# Designing a minibinder against a Streptomyces DsbA family protein

The target, a DsbA family protein from Streptomyces: MSDSSPASAPAPATARPAAVVLDVWCELQCPDCHRALDDLRALRERYGDRLEVRLRHFPLEKHKHAFAAAQAAEEATEQGKGWAYVEAVLGRVEELTREGEPFLVAVARELGLDGEEFDTALIDGRHILIVDADQAEGKAIGVTGTPTYVIGGERLDGGKSQEGLRARVEEIADRLLAGQD

The starting design, a helical minibinder of 64 residues: SEEPARKEFVRIYRELRHKSYLDPKELRELRLAMYAYSQYAPDDPEYQEAKKFLKEYVERLAKQ

Modelled complex:
């Protein structure tokens, strides 16, 4: 048993932070992000609290409604149904493409969220900076498409093929978790 | 603080509320100024007017 650092105080016991982080750079008008959902669900189920899967926004300019959908996902997260909202929208990408913001509000209402607050959130810019910050960080670390996975400092491109990608994430997660013991 | 947020919102909104079209930078600046000010004065009548302005603006663009 060894102390970690002579110059630093030991980390205090804290509220449970996730041990390993998987960032997924994603946007809700992207069919490849839809294809990734089963793997992300499996990863969340397999690791529970040991893996934090974070959605990071990366709206592609070519997708007219991706920025609004990212704001909508943030509002759904604030209302307590972020993942349910993201899964519902990604499963209906053609409707989002055709209908835009009215579709985003309709999905919120279907999930029992506050549709009036949702409509306001898409207008008043409350989530613009969060989406911008995610996109800027993604660009700074070399994200050029979606989905892109980042775990343990490794960037994995999920936009071409999902084959083997979950297994690679599991390998990295297992290694990182084993290294904490 | 409230005073800089109020001044910035008022300056931007009063300039933009008379325009038939807002370029993307103008729309973004107004939305950010509205959000910053709303943290202090969500019930301010001019802020509520700006929310209505933007809602109507977005609806008008959707008809085009």
């Amino acid at each position: 048993m060894s102390d970690s650092s002579p110059a630093s105080a030991p980390a205090p016991a804290t509220a449970r932070p996730a041990a390993v982080v998987l960032d997924v750079w994603c946007e809700l008008q992207c069919p490849d992000c839809h294809r990734a959902l089963d793997d992300l669900r499996a990863l969340r189920e397999r690791y529970g609290d040991r893996l934090e899967v974070r959605l990071r926004h990366f709206p592609l300019e070519k997708h007219k409604h991706a920025f609004a959908a990212a704001q909508a996902a943030e509002e759904a997260t604030e209302q307590g149904k972020g993942w349910a909202y993201v899964e519902a929208v990604l499963g209906r990408v053609e409707e989002l493409t055709r209908e835009g913001e009215p579709f985003l509000v309709a999905v919120a209402r279907e999930l029992g969220l506050d549709g009036e607050e949702f409509d306001t959130a898409l207008i008043d810019g409350r989530h613009i900076l969060i989406v911008d910050a995610d996109q800027a960080e993604g660009k700074a670390i070399g994200v050029t498409g979606t989905p892109t996975y980042v775990i343990g400092g490794e960037r994995l491109d999920g936009g071409k093929s999902q084959e083997g990608l979950r297994a690679r994430v599991e390998e990295i997660a297992d290694r990182l978790l084993a290294g904490q013991d | 603080s409230e005073e800089p947020a109020r001044k910035e919102f008022v300056r931007i909104y009063r300039e933009l509320r008379h325009k038939s079209y807002l370029d993307p930078k103008e729309l973004r600046e107004l939305r950010l100024a509205m959000y910053a000010y709303s943290q202090y004065a969500p019930d301010d009548p001019e802020y509520q007017e700006a929310k209505k302005f933007l809602k109507e603006y977005v609806e008008r663009l959707a008809k085009q």

The site is a mostly helical surface of the target, made up of F67, R98, E99, E101, P102 and much of the stretch from D119 to D132. It mixes acidic side chains with hydrophobic ones such as L122, I123, I128 and L129.

All structures and binding effects described here are computed predictions, and none is a laboratory measurement. Substitutions are always in the binder, and each variant is compared with the reference, the best design so far. The first reference is the starting design, which has no reliably predicted position on the target.

## K51E

What does reversing a charge in helix 3 with K51E do?

Result: Predicted affinity falls. Neither version settles into a dependable pose, so contacts cannot explain the drop. An extra carboxylate may be a poor match for an acidic site.

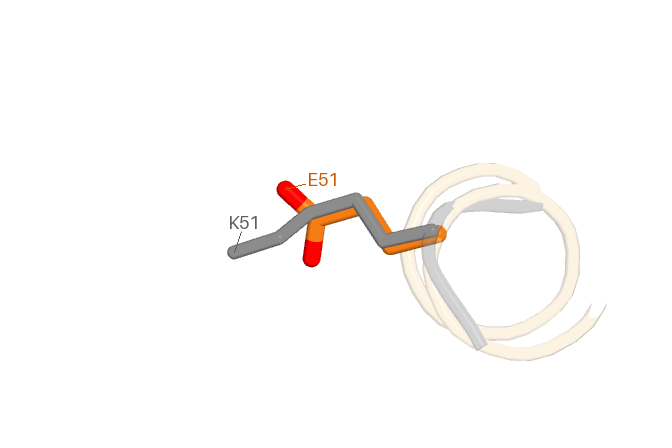
Close-up of K51E, with the old binder laid onto the new pose and no target residue near enough to draw; in close-ups the old side chain is gray, the new one orange and target residues blue. The close-ups each come from a single predicted structure, whose polar contacts are dashed; a bond that most other predictions lack is treated as absent in the text.

## Y35E/V58W

How does the binder fare with Y35E in helix 2 and V58W in helix 3?

Result: It is expected to be a weaker binder. One substitution trades an aromatic ring for a negative charge, and the other adds considerable bulk. Placement remains uncertain, and their effects cannot be separated.

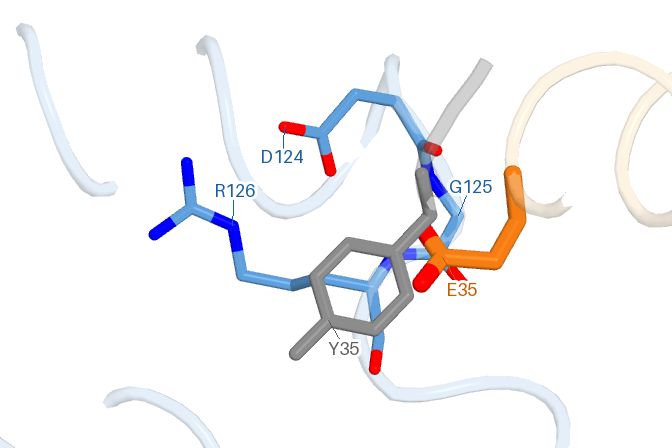
Y35E with target residues D124, G125 and R126.

## R31L/Y47R

What if R31L takes an arginine out of helix 2 while Y47R puts one into helix 3?

Result: Predicted binding is reduced. The net charge is the same, so the location of the charge or the loss of the tyrosine may matter, but there is no trustworthy pose to show which.

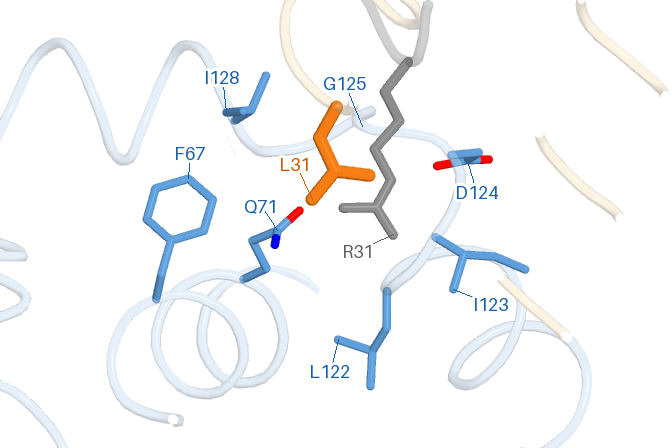
R31L with target residues including F67, L122, I123, D124 and I128.

## R28Y/K55R

What follows from pairing R28Y in helix 2 with K55R in helix 3?

Result: Predicted affinity rises sharply, and the binder takes up a well-defined pose. Y28 rests against the target's F67, I128 and D132 and hydrogen-bonds to D132, while R55 forms a salt bridge with the target's D119.

Tyrosine seems suited to a patch that offers both hydrophobic surface and a carboxylate, and arginine can engage an aspartate with its broad guanidinium group. Because they arrive together, neither substitution can take the credit alone. Both are carried forward in the new reference.

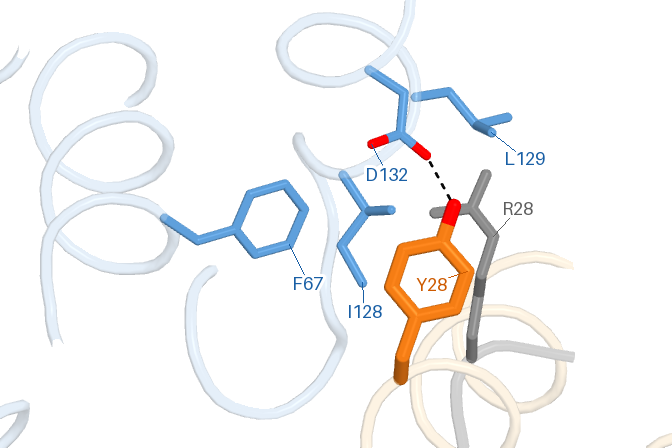
R28Y with target residues F67, I128, L129 and D132.

## R55M

What is the effect of R55M, which puts a long, uncharged side chain at this helix 3 position?

Result: Predicted affinity is much lower. Methionine cannot reproduce the salt bridge from R55 to the target's D119, and the pose becomes uncertain again. Length alone appears to be insufficient here.

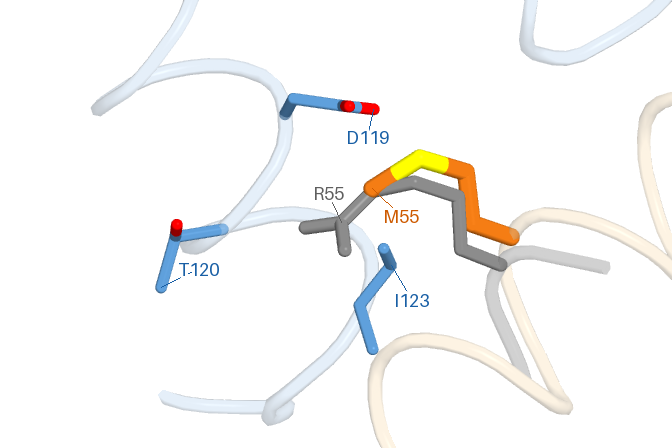
R55M with target residues D119, T120 and I123.

## R31Q

How does R31Q, from charged to neutral but polar, affect helix 2's fit?

Result: This substitution is expected to hurt badly. R31 makes a salt bridge with the target's E101 and a hydrogen bond to the backbone of I123. Q31 bonds to the backbone of both L122 and I123, but the salt bridge is gone. The binder's Y35 also stops packing against target D124, and Y47 loses its hydrogen bond to that residue. Backbone bonding apparently cannot make up for these losses.

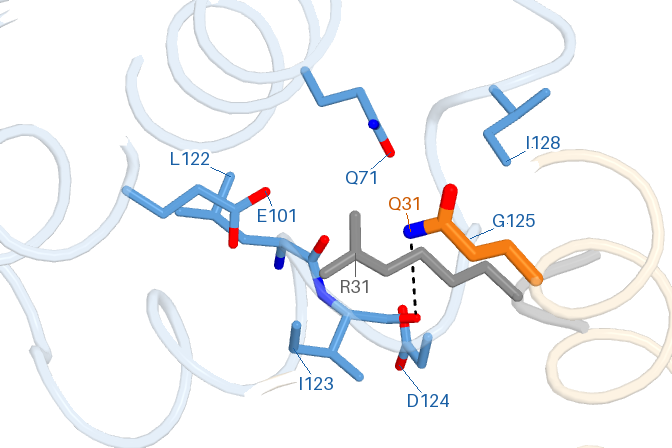
R31Q with target residues including E101, L122, I123 and D124.

## Y35G

What happens when Y35G removes a side chain from helix 2?

Result: Predicted binding is reduced. Y35 lies across the target's D124, G125 and R126, whereas G35 offers only a backbone-to-backbone hydrogen bond with D124. Elsewhere, the binder's Y28 no longer packs against target F67 and D132, and R31 loses its bridge to E101. The ring probably helps seat the whole helix, which glycine may also make more flexible.

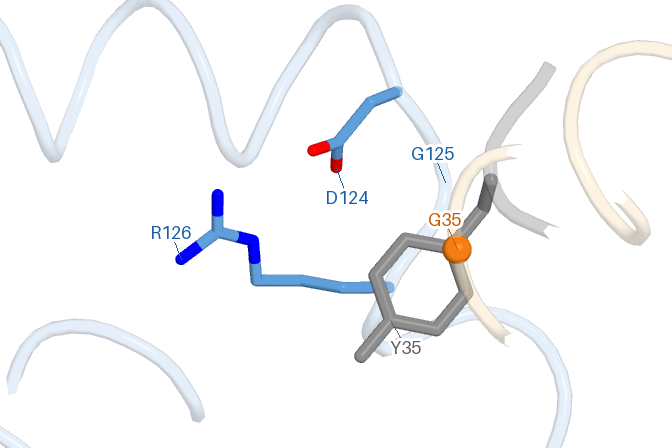
Y35G with target residues D124, G125 and R126.

## S38R

What does S38R, a long, positive side chain in helix 2, do at this acidic site?

Result: Predicted affinity falls steeply. S38 only grazes the target's D124. R38 packs against it and forms a salt bridge, and R31 adds a hydrogen bond to the target's L122 backbone. However, R38 also comes close to the target's positive R126, and the binder's Y35 loses its packing on D124. Repulsion and crowding plausibly outweigh the new bonds.

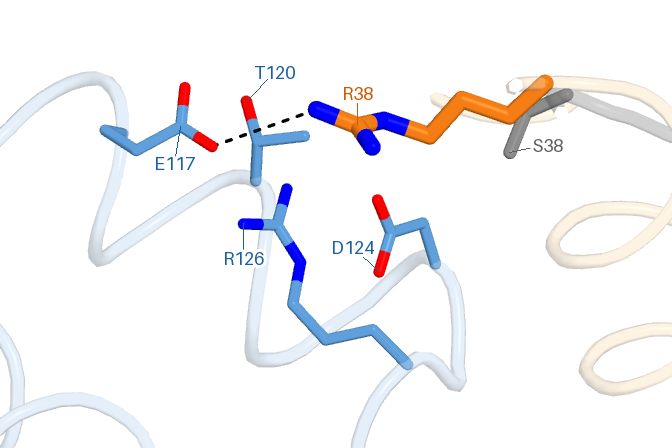
S38R with target residues E117, T120, D124 and R126.

## P24L/V58Q

How do P24L in helix 2 and V58Q in helix 3 act together?

Result: The variant is expected to be a far weaker binder. In the reference, P24 has no lasting contact with the target, while V58 sits against the target's E101 and P102. The variant has no reliable pose, and this pair alone cannot show which substitution is responsible.

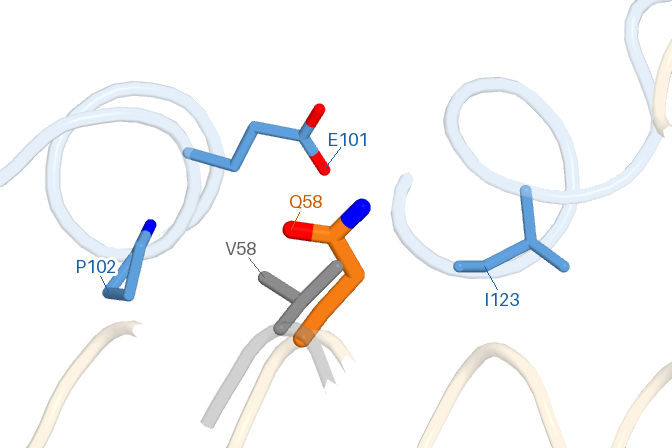
V58Q in the P24L/V58Q variant, with target residues E101, P102 and I123.

## V58Q

What does V58Q do with P24 left in place?

Result: Predicted affinity is again much lower, so V58Q is enough for a large loss. Q58 still touches the target's E101 but no longer P102. The binder's R31 gains a hydrogen bond to the L122 backbone and R55 now packs against I123, while Y35's packing and Y47's hydrogen bond with target D124 disappear. A longer, polar side chain seems to shift a fit that compact valine supports.

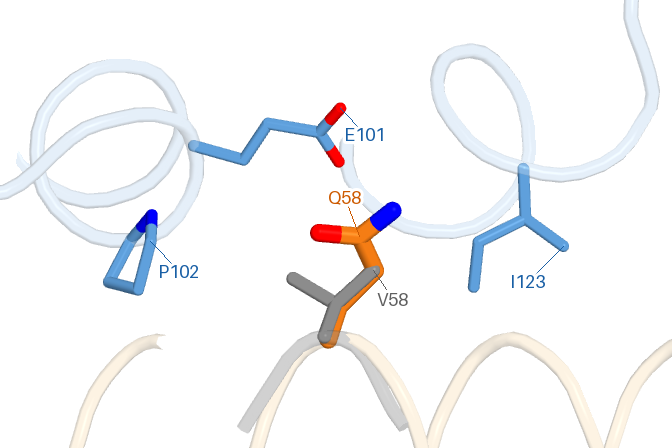
V58Q with target residues E101, P102 and I123.

## Y28I/R31I

What comes of Y28I/R31I, which places branched hydrophobic residues on neighbouring turns of helix 2?

Result: Predicted binding is greatly reduced, and the pose is no longer dependable. Isoleucine can supply neither Y28's hydrogen bond to the target's D132 nor R31's bonds to E101 and the I123 backbone. The ring that covers F67 and I128 goes too. Hydrophobicity alone seems inadequate, though each substitution's share is unknown.

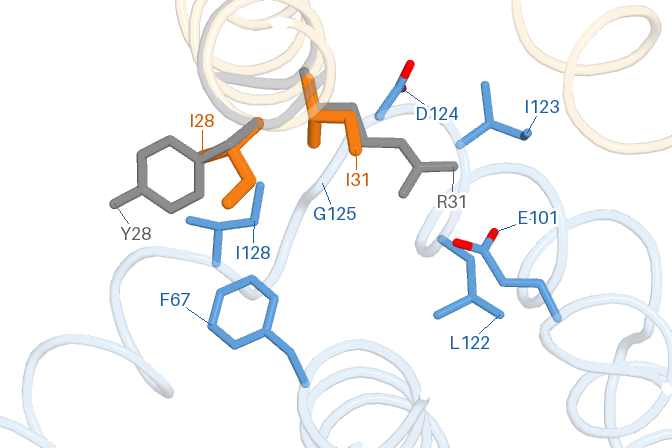
Y28I/R31I, laid onto the earlier design's pose, with target residues including F67, E101, I123 and I128.

## R55K/V58L

What is the effect of the conservative pair R55K/V58L in helix 3?

Result: Together they are expected to hurt severely. The reference pairs R55 with the target's D119 and V58 with E101 and P102, but the variant cannot be placed with confidence. Lysine keeps the charge without arginine's hydrogen-bonding geometry, and leucine is larger than valine. Either difference could be responsible.

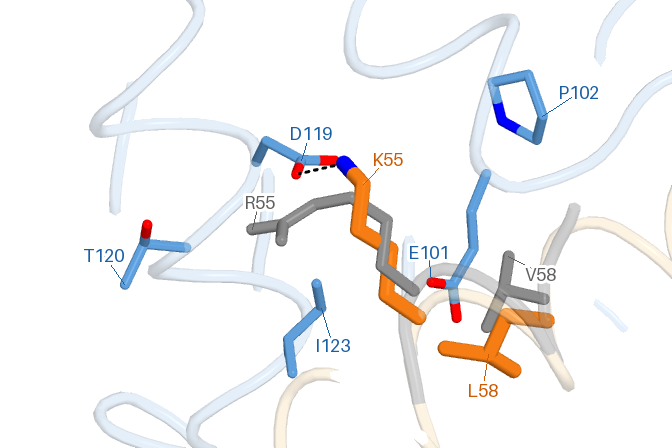
R55K/V58L with target residues E101, P102, D119, T120 and I123.

## L27D

What happens when L27D swaps a hydrophobic residue in helix 2 for an acidic one?

Result: Predicted affinity is much higher, although neither L27 nor D27 is in steady contact with the target. The binder's R31 moves its backbone hydrogen bond from target I123 to L122, and A62 gains packing against target E99.

These shifts do not fully explain the gain, since the L122 bond also appears with S38R and V58Q. Aspartate may act indirectly, perhaps by influencing how helix 2 sits. L27D joins R28Y/K55R in the new reference.

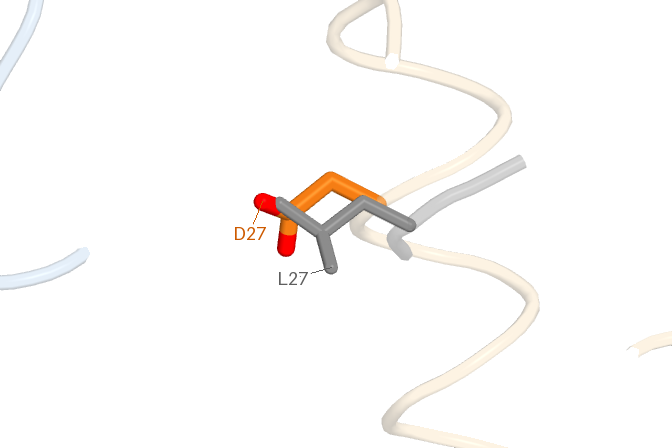
L27D, with no target residue near enough to draw.

## L54Q

How does the binder respond to L54Q, a polar replacement of similar size in helix 3?

Result: Predicted affinity falls. Both L54 and Q54 lie against the target's I123, so the contact itself survives. The likely difference is chemical, as an amide is a poorer partner than leucine for a hydrocarbon side chain.

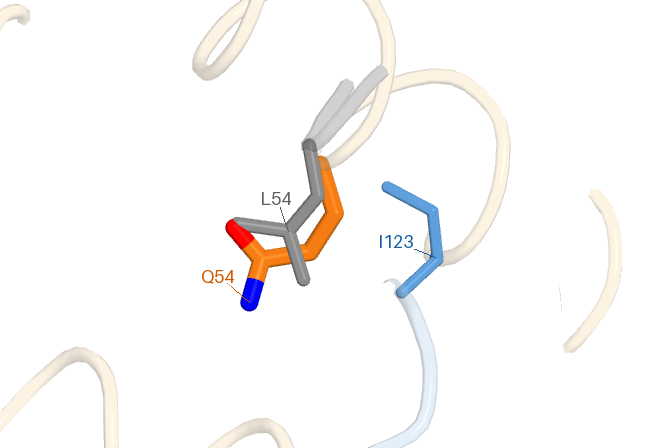
L54Q with target residue I123.

## Y35G/A62K

What if Y35G in helix 2 is combined with A62K near the end of helix 3?

Result: A much weaker binder is expected. In the reference, Y35 covers the target's D124, G125 and R126, and A62 nestles against E99 and P102. The variant has no well-defined pose. Lysine may be too large for its spot, but Y35G already lowers predicted affinity in the earlier reference, so A62K's own effect is unresolved.

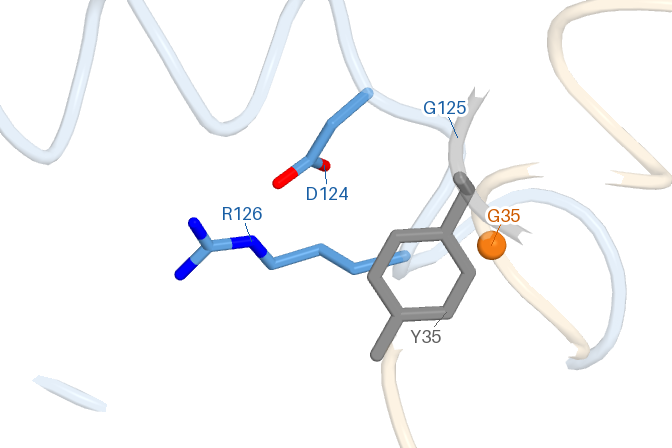
Y35G in the Y35G/A62K variant, with target residues D124, G125 and R126.

## Y35F

What does Y35F, which removes only a hydroxyl from helix 2, change?

Result: Predicted binding is essentially unchanged. F35 covers the target's D124, G125 and R126 as tyrosine does, and adds a backbone-to-backbone hydrogen bond with D124. Taken with the glycine variants, this suggests that the ring matters and the hydroxyl is dispensable. The reference keeps Y35.

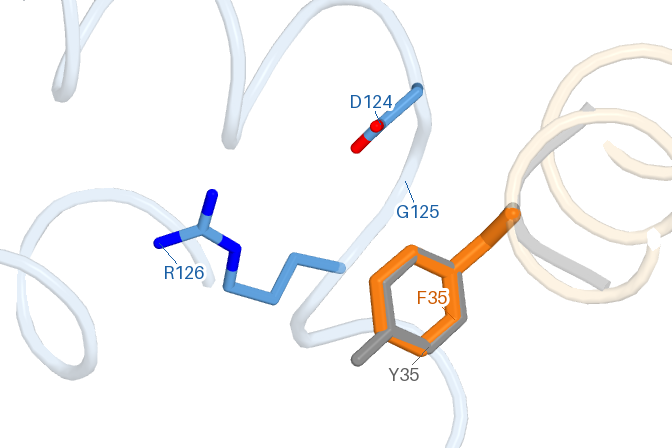
Y35F with target residues D124, G125 and R126.

## A36V

What is the effect of slightly enlarging a helix 2 residue with A36V?

Result: The substitution is expected to hurt. Neither residue touches the target consistently, so the contacts offer no explanation. Valine's lower helix propensity is one possible cause.

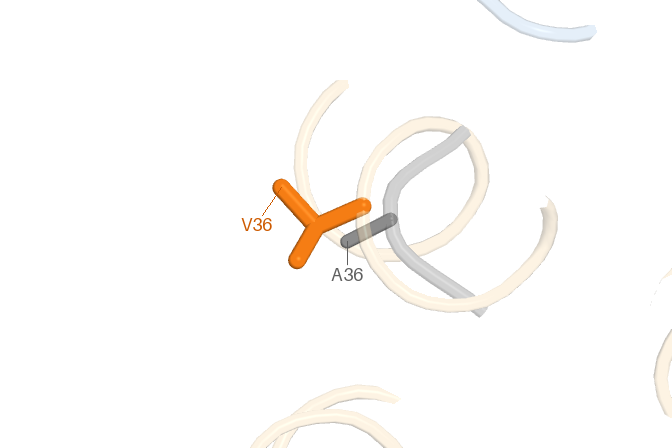
A36V, with no target residue near enough to draw.

## What this target wants from a binder

The best design overall is L27D/R28Y/K55R, with a confidently modelled interface and far higher predicted affinity than the starting design.

Its sequence is: SEEPARKEFVRIYRELRHKSYLDPKEDYELRLAMYAYSQYAPDDPEYQEAKKFLREYVERLAKQ

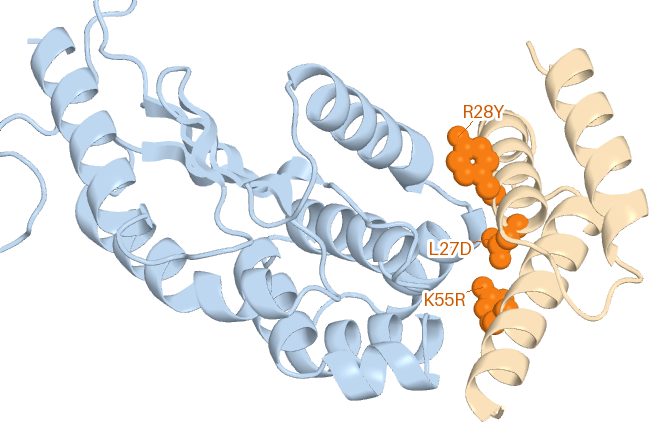
The whole final complex, with the target pale blue, the binder pale orange and the side chains that differ from the start as orange spheres.

On binder helix 2, the predictions favor tyrosine at 28, against the target's F67, I128 and D132, and arginine at 31, reaching E101 and the L122 backbone. Position 35 suits an aromatic ring, tyrosine or phenylalanine, over target D124, G125 and R126. Away from direct contact, aspartate is preferred to leucine at 27, and alanine to valine at 36.

On helix 3, they favor arginine at 55 for the target's D119, hydrophobic leucine at 54 for I123 and compact valine at 58 beside E101. The remaining contacts are not tested individually in this pose: binder L32 with target L129, Y47 with D124, K51 with I123, and A62 with E99 and P102.

The predictions argue against neutralizing R31 or R55, removing the ring at 35, putting glutamine at 54 or 58, and placing arginine at 38 near the target's R126. They favor positive charges that meet this target's carboxylates without approaching a like charge or disturbing the packing around them.